User: The target is a bacterial HPt domain-containing protein.

Target sequence: MTTINHNRLNSILLLSVKNKPQILQMLQNLINNAPQHIALLNQFVVAEQTEQARQLLHKVRGSFATIGADELAKQALILEDQLAAVSAIAPEAIQPFIALYQQSCSELQTVVNSHASQPCEPTEKLDLNNLHRLLLTQNMQACNVVLQGNTELKQLLPEKQAALFFHLVASLDFAAAARLLQDHLPTGTLGK

Starting minibinder sequence: GKSLKEKMIEVLKENKDEAIEFMEDEGYEVSDEIKKDFEEENFDKLLDFDYYNDEEGIGANAYVQEWLLKYLNENDEEVFKELLKSLVQ

Computed backbone of the complex, before any changes:
Amino acid sequence: MTTINHNRLNSILLLSVKNKPQILQMLQNLINNAPQHIALLNQFVVAEQTEQARQLLHKVRGSFATIGADELAKQALILEDQLAAVSAIAPEAIQPFIALYQQSCSELQTVVNSHASQPCEPTEKLDLNNLHRLLLTQNMQACNVVLQGNTELKQLLPEKQAALFFHLVASLDFAAAARLLQDHLPTGTLGK
Amino acid sequence: GKSLKEKMIEVLKENKDEAIEFMEDEGYEVSDEIKKDFEEENFDKLLDFDYYNDEEGIGANAYVQEWLLKYLNENDEEVFKELLKSLVQ
């Protein structure tokens, strides 16, 4: 059973080999945002903050319609319209949408995993110069290197700087991530 | 500097026929109203998810965004990355 229009999703994923990692990271970020969005939607509905609920649904609809999550986008529009017509809805009314959101993200995660199945070097130690170069050149392989080197990066950076670094990479702000590495690693760690 | 929306509008202004053709090739029924909005350069509407929802609830803007990703991937990598970030934020 599928909730993703794979023709449309694949059209985006296969735009170029060069940009495929950036597209995969964008998809992963959409997936990773879902628990917070679900929590916020429940909170807004319980608190009868219907305009905030509508704004959140609108955001989810726009992003997911673009990548081919057509059924989720359709159900988001239906809920947006319901919330525009009334001042409140029962929390039970959003549960089918939440289930669909989770299902759509699960299907999307399967797609992302299938395309990210070739790591650069399994169990290879972290090469900081390579990571820095990938970040400076906007190369999506930086995301795979960061995932594989997570433990080493936590050991090399102060806790708050490591968390910021992971956030910047996940947000595809590779230039800022590269600057953070330059600024917060011991002098001489990064070559040219 | 120009916002992402302004940059997308500039691309659409120069590529109206190509964007429409792409949408039709993907199977979207581009109405006379949508064609008129392209001709009159009403791109704020074409980029807004609240307009042009079809009977299935999918708006023209999803296909316009897909075409923009394709075009920018080939023609302006910096704006392409900016568009990808916007989908997440």

Advisor: All structures and binding effects discussed here are computed predictions, not measurements.

User: The first trial changes the binder's N to G at position 53 and N to D at position 73. N53 rests against target L77, while N73 touches target L15 and hydrogen-bonds to S16 and N19. Should I prioritize this pair?

Advisor: Yes, predicted binding rises, and this variant becomes the reference, the design that later mutations build on. G53 only grazes target L77, D73 keeps the same partners, and binder Q65 now meets target T66. Neither mutation can be credited alone.

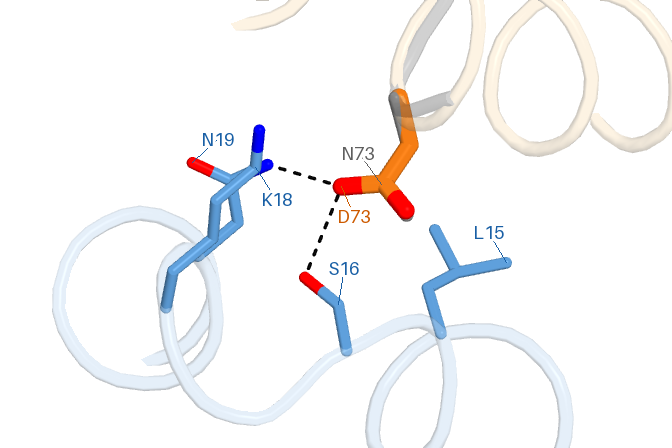
N to D at position 73 beside target L15, S16, K18 and N19, with the old side chain gray, the new orange and target residues blue. Only one of the repeated predictions is pictured each time, with dashes for its possible hydrogen bonds; some don't hold up in repeat predictions, and the text doesn't count them.

User: Binder I58 lies against target R61, A73 and L77, and binder E77 forms a salt bridge with target K18. Would I to S at position 58 with E to M at position 77 improve on the reference?

Advisor: No, a large predicted setback, with no reliable bound arrangement. Losing a hydrophobic contact, a charge pair or both may be responsible.

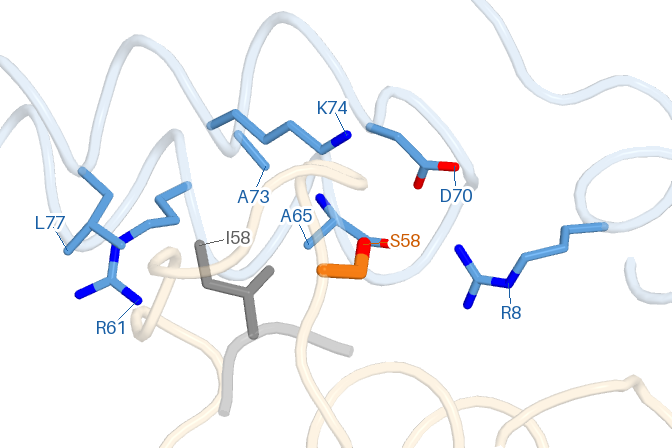
I to S at position 58, overlaid on the reference pose, near target R61, A73 and L77.

User: Binder D73 hydrogen-bonds to target S16 and N19, while binder K85 has no consistent partner. With D to H at position 73 and K to F at position 85, would the binder hold on more firmly?

Advisor: No, far less firmly in the prediction, and its placement is uncertain. Histidine may fit the small polar site poorly, though F85 could also contribute.

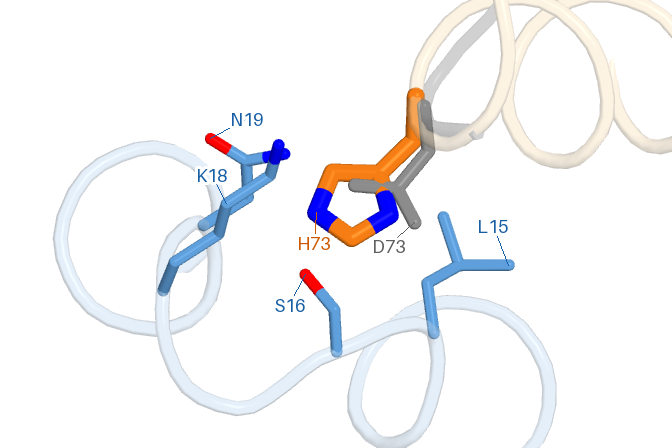
D to H at position 73, overlaid on the reference pose, near target S16 and N19.

User: Is binding gained or reduced with only D to S at position 73, replacing that same partner of target S16 and N19?

Advisor: Predicted binding is sharply reduced. S73 makes neither hydrogen bond and just brushes target L15, and binder V88 loses its backbone bond to target N33. Serine is probably too short to reach the polar partners.

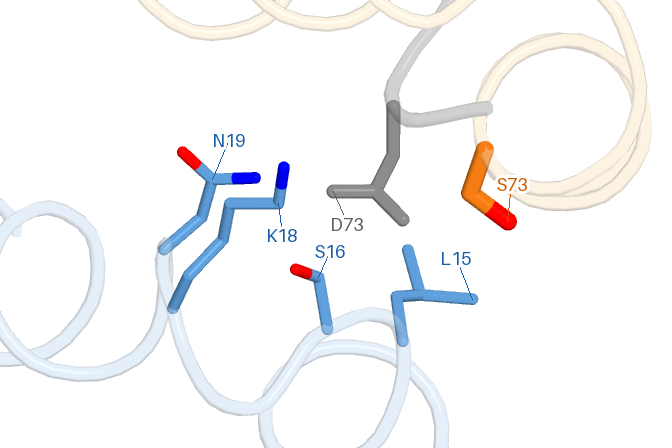
D to S at position 73 beside target L15, S16 and N19.

User: Binder F49 covers target G62 and makes a backbone hydrogen bond to R61, while binder K81 leans on target Q22. Does binding get worse or better with F to T at position 49 and K to V at position 81?

Advisor: Worse, according to the prediction. Both new residues only skim the target, and binder Q65 leaves target T66. Threonine may cover the surface at G62 less well than a flat ring, but its effect is not isolated.

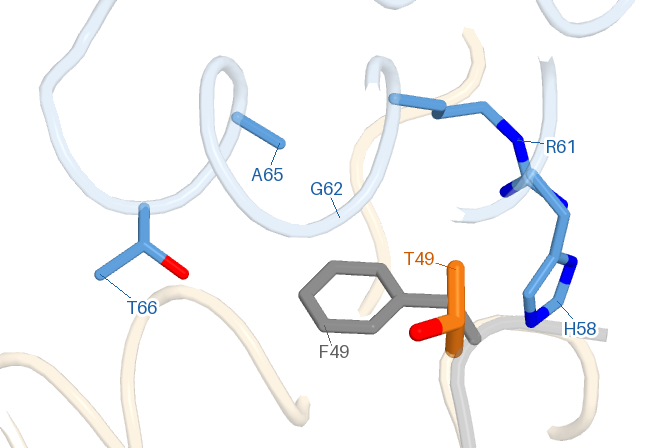
F to T at position 49 beside target H58, R61 and G62.

User: I to P at position 58 replaces the side chain touching target R61, A73 and L77. True or false: this variant binds less tightly than the reference.

Advisor: True, it is predicted to bind less tightly. P58 meets target D70 instead, and binder D73 and K81 stop packing against target L15 and Q22. Proline may distort its helix and shift the binder.

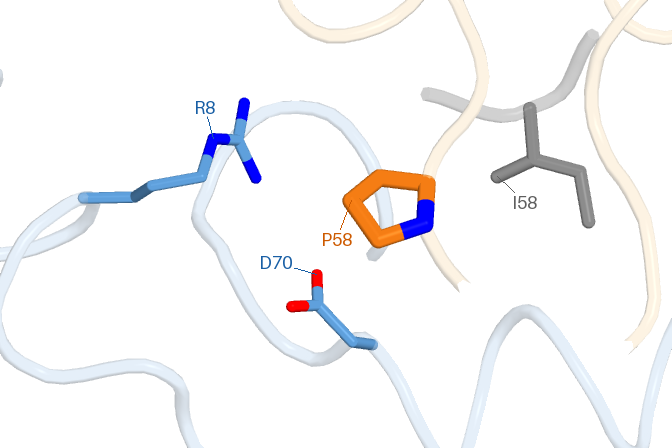
I to P at position 58 near target R8 and D70, with the old binder overlaid on the new pose.

User: Should I prioritize E to L at position 26, D to N at position 54 and L to Q at position 69? Binder E26 and D54 graze target S11 and L77 respectively, and binder L69 sits against target I12.

Advisor: No, deprioritize them; predicted binding falls steeply, and no dependable pose emerges. A polar glutamine facing hydrophobic I12 is one plausible cause among the three changes.

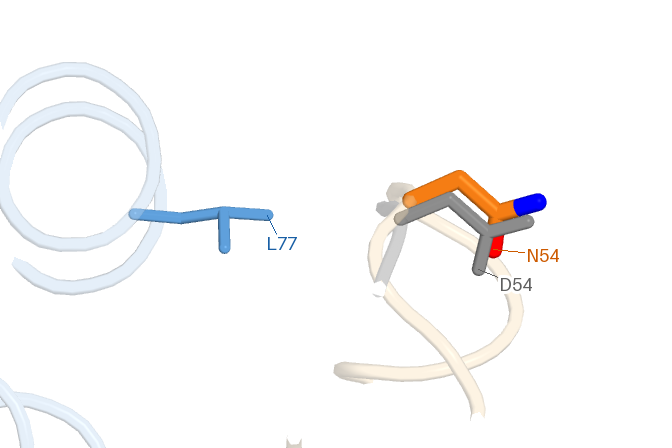
D to N at position 54, overlaid on the reference pose, near target L77.

User: Binder V88 nestles against target M26 and N29, with a backbone hydrogen bond to N33. Would V to R at position 88 be an improvement?

Advisor: No, a major predicted setback, without a trustworthy pose. A long, charged arginine probably cannot settle where compact valine meets methionine.

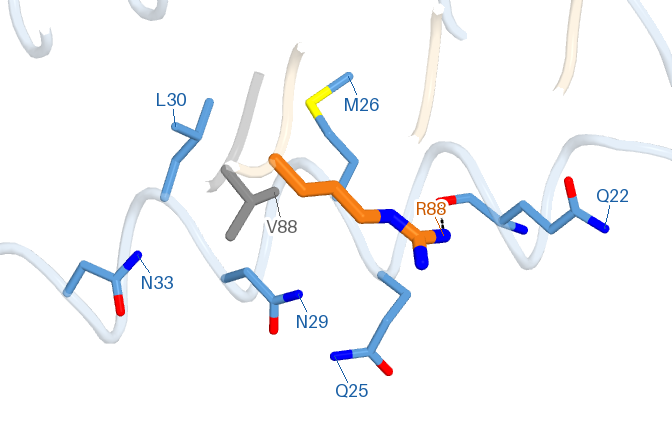
V to R at position 88 beside target M26, N29 and N33.

User: K to G at position 81 removes the side chain resting on target Q22. Would that binder hold on more firmly?

Advisor: Yes, it is expected to, and it becomes the reference. G81 lightly touches target Q22, N139 and M140. Binder F80 gains contact with target Q22, and binder K85 now touches and hydrogen-bonds to target Q138. Glycine usually destabilizes helices, but here removing bulk seems to let the neighbors fit closer.

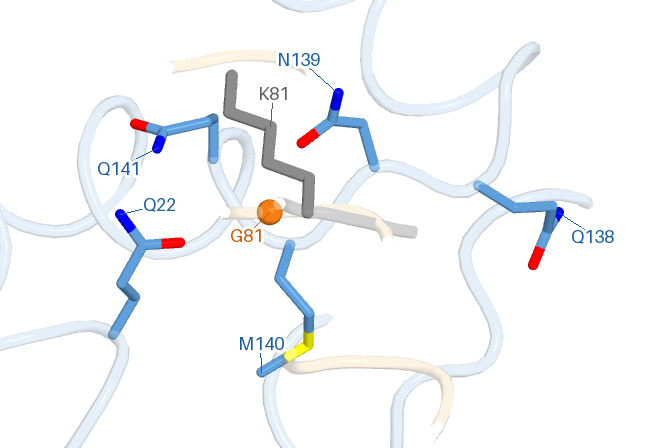
K to G at position 81 beside target Q22, N139 and M140.

User: Binder F80 sits among target L15, N19, Q22 and I23. Is binding gained or reduced with F to T at position 80?

Advisor: Greatly reduced in the prediction, which finds no convincing placement. Threonine is probably too small and polar to fill the ring's partly hydrophobic site.

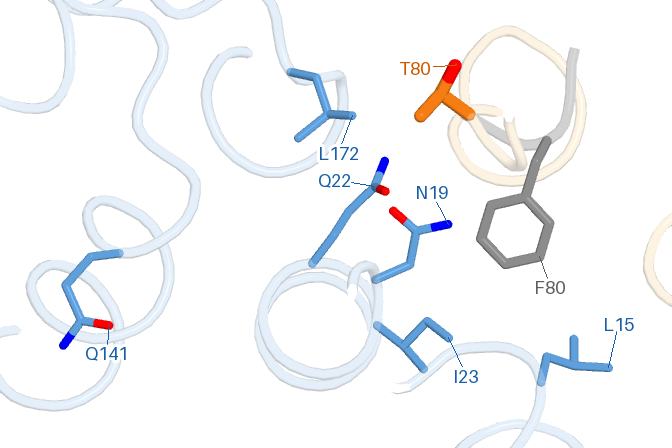
F to T at position 80 beside target L15, N19, Q22 and I23.

User: This trial combines D to E at position 44, G to E at position 59 and E to I at position 66. Binder D44 and G59 lack stable contacts, while E66 forms a salt bridge with target R8, hydrogen-bonds to S11 and touches I12. Worse or better?

Advisor: Better, as modelled, and all three mutations enter the reference. I66 lies against target R8, S11 and I12, while binder E59 takes over the salt bridge and binder E26 the hydrogen bond. E44 still has no regular partner. The gain may come from adding hydrophobic surface while neighbors satisfy the polar groups, though no mutation is isolated.

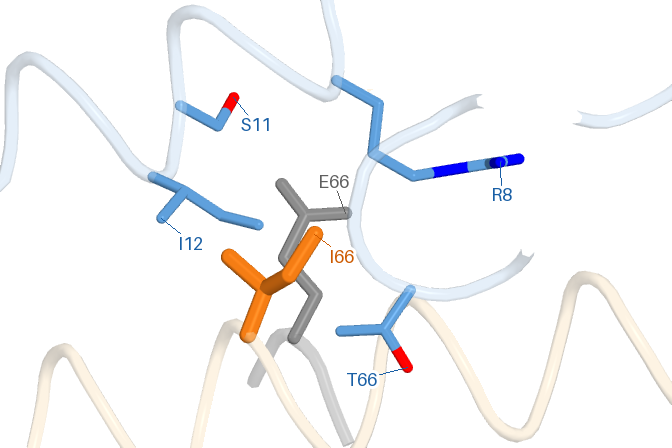
E to I at position 66 beside target R8, S11 and I12.

User: D to N at position 73 restores the starting residue where aspartate bonds to target S16 and N19. True or false: this binds less tightly.

Advisor: False; predicted binding is roughly equal, and the reference keeps D73. N73 retains both hydrogen bonds, although binder E78 and G81 lose bonds elsewhere. Reach seems to matter more than charge here, hinting that G53 helps in the first trial.

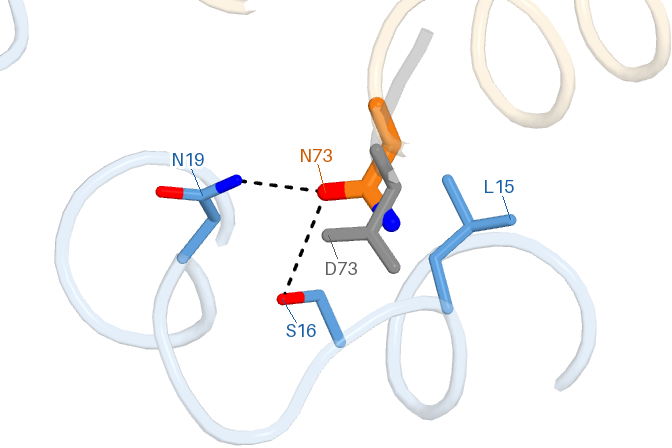
D to N at position 73 beside target L15, S16 and N19.

User: Binder F80 occupies the site around target L15 and I23, and binder G81 now hydrogen-bonds to target M140, backbone to backbone. Should I prioritize F to Y at position 80 with G to E at position 81?

Advisor: No, predicted binding drops sharply, leaving the pose unresolved. A buried hydroxyl, a glutamate crowding the backbone contact, or both could explain it.

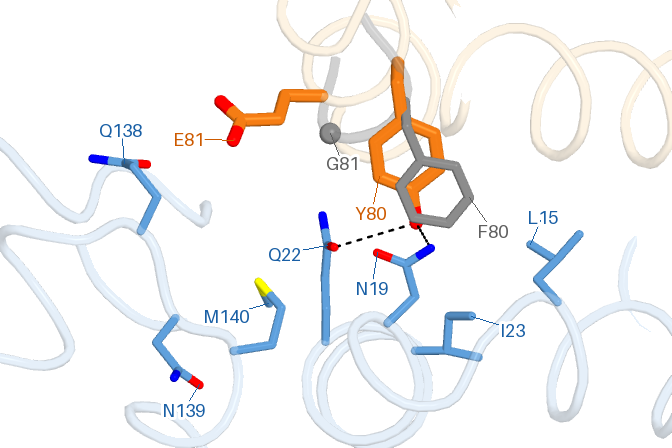
F to Y at position 80 and G to E at position 81 near target L15, I23 and M140.

User: Would D to N at position 50, E to A at position 77 and Q to Y at position 89 improve on the reference? Binder D50 bonds to target H58 and pairs with R61, near the like-charged E80. Binder E77 pairs with target K18 and bonds to N19 and Q141, while binder Q89 grazes target K59.

Advisor: No, a predicted setback. N50 hydrogen-bonds to target H58 and R61, A77 has no lasting contact, and Y89 only brushes the target. Binder E78 also loses its pairing with target R133. The lost salt bridges probably outweigh any relief from repulsion.

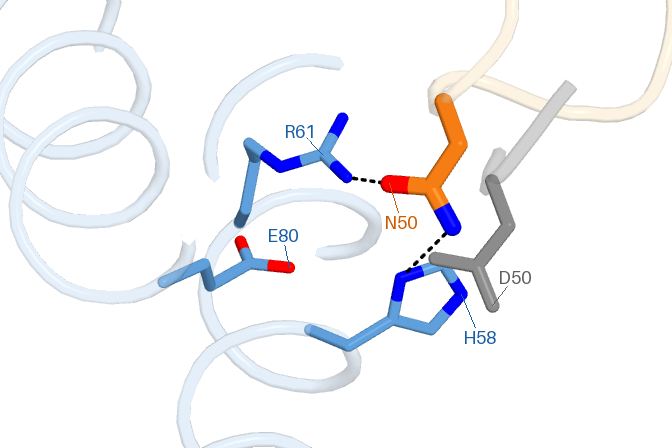
D to N at position 50 beside target H58, R61 and E80.

User: Binder Y63 rests on target R8, and binder E78 pairs with target R133 and makes a backbone bond to N139. With Y to W at position 63 and E to Y at position 78, would the hold be firmer?

Advisor: No, it is predicted to be about as firm, so the reference stands. W63 touches target R8 and S11, and Y78 lies against target N139. Added aromatic contact may offset the lost polar bonds.

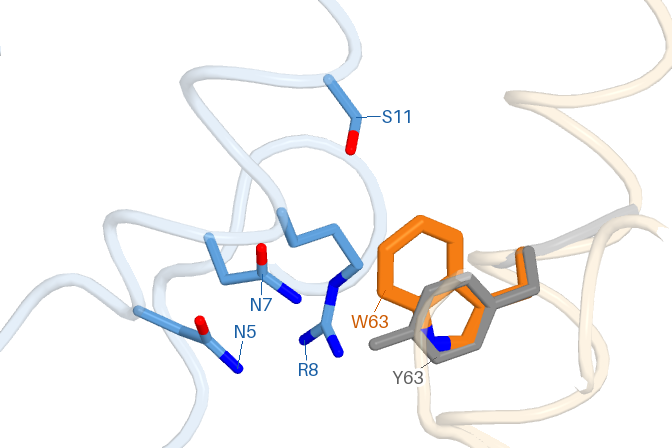
Y to W at position 63 beside target R8 and S11.

User: Is binding gained or reduced with I to P at position 58, I to L at position 66 and G to K at position 81? Binder I58 touches target R61 and L77, I66 covers target R8, S11 and I12, and G81 bonds to target M140.

Advisor: Predicted binding is reduced. P58 scarcely reaches the target, L66 keeps target S11 and I12 but loses R8, and K81 finds no stable partner. Proline at 58 and lysine at 81 are each the poorer choice in earlier single comparisons, so leucine need not be at fault.

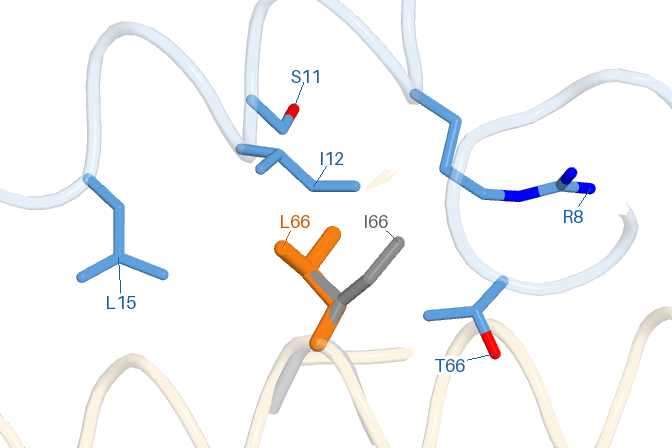
I to L at position 66 beside target R8, S11 and I12.

User: Which design is best overall?

Advisor: The reference from the eleventh trial, predicted to bind far better than the start. It carries E44, G53, E59, I66, D73 and G81.

Final sequence: GKSLKEKMIEVLKENKDEAIEFMEDEGYEVSDEIKKDFEEENFEKLLDFDYYGDEEGIEANAYVQIWLLKYLDENDEEVFGELLKSLVQ

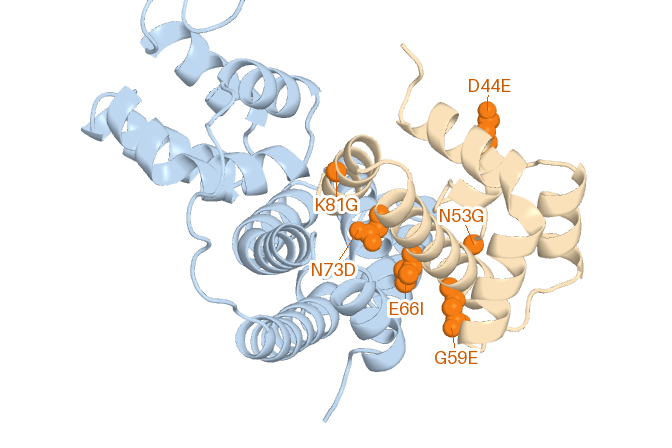
The final complex, with the target pale blue, the binder pale orange and side chains that differ from the start as orange spheres.

User: What does this target want from a binder?

Advisor: The predictions favor hydrophobic anchors: binder F80 against target L15 and I23, V88 against target M26, and I58 against target R61 and L77. They also favor D or N at binder position 73 to reach target S16 and N19, and glycine at 81 beside target M140.

With less certainty, because the mutations come in groups, they favor a ring at binder position 49, a hydrophobic residue at 66, and acids at 50, 59 and 77 facing target R61, R8 and K18 respectively.

In the binder, they argue against proline at 58, serine at 73, a small polar residue at 80, a long side chain at 81 and arginine at 88.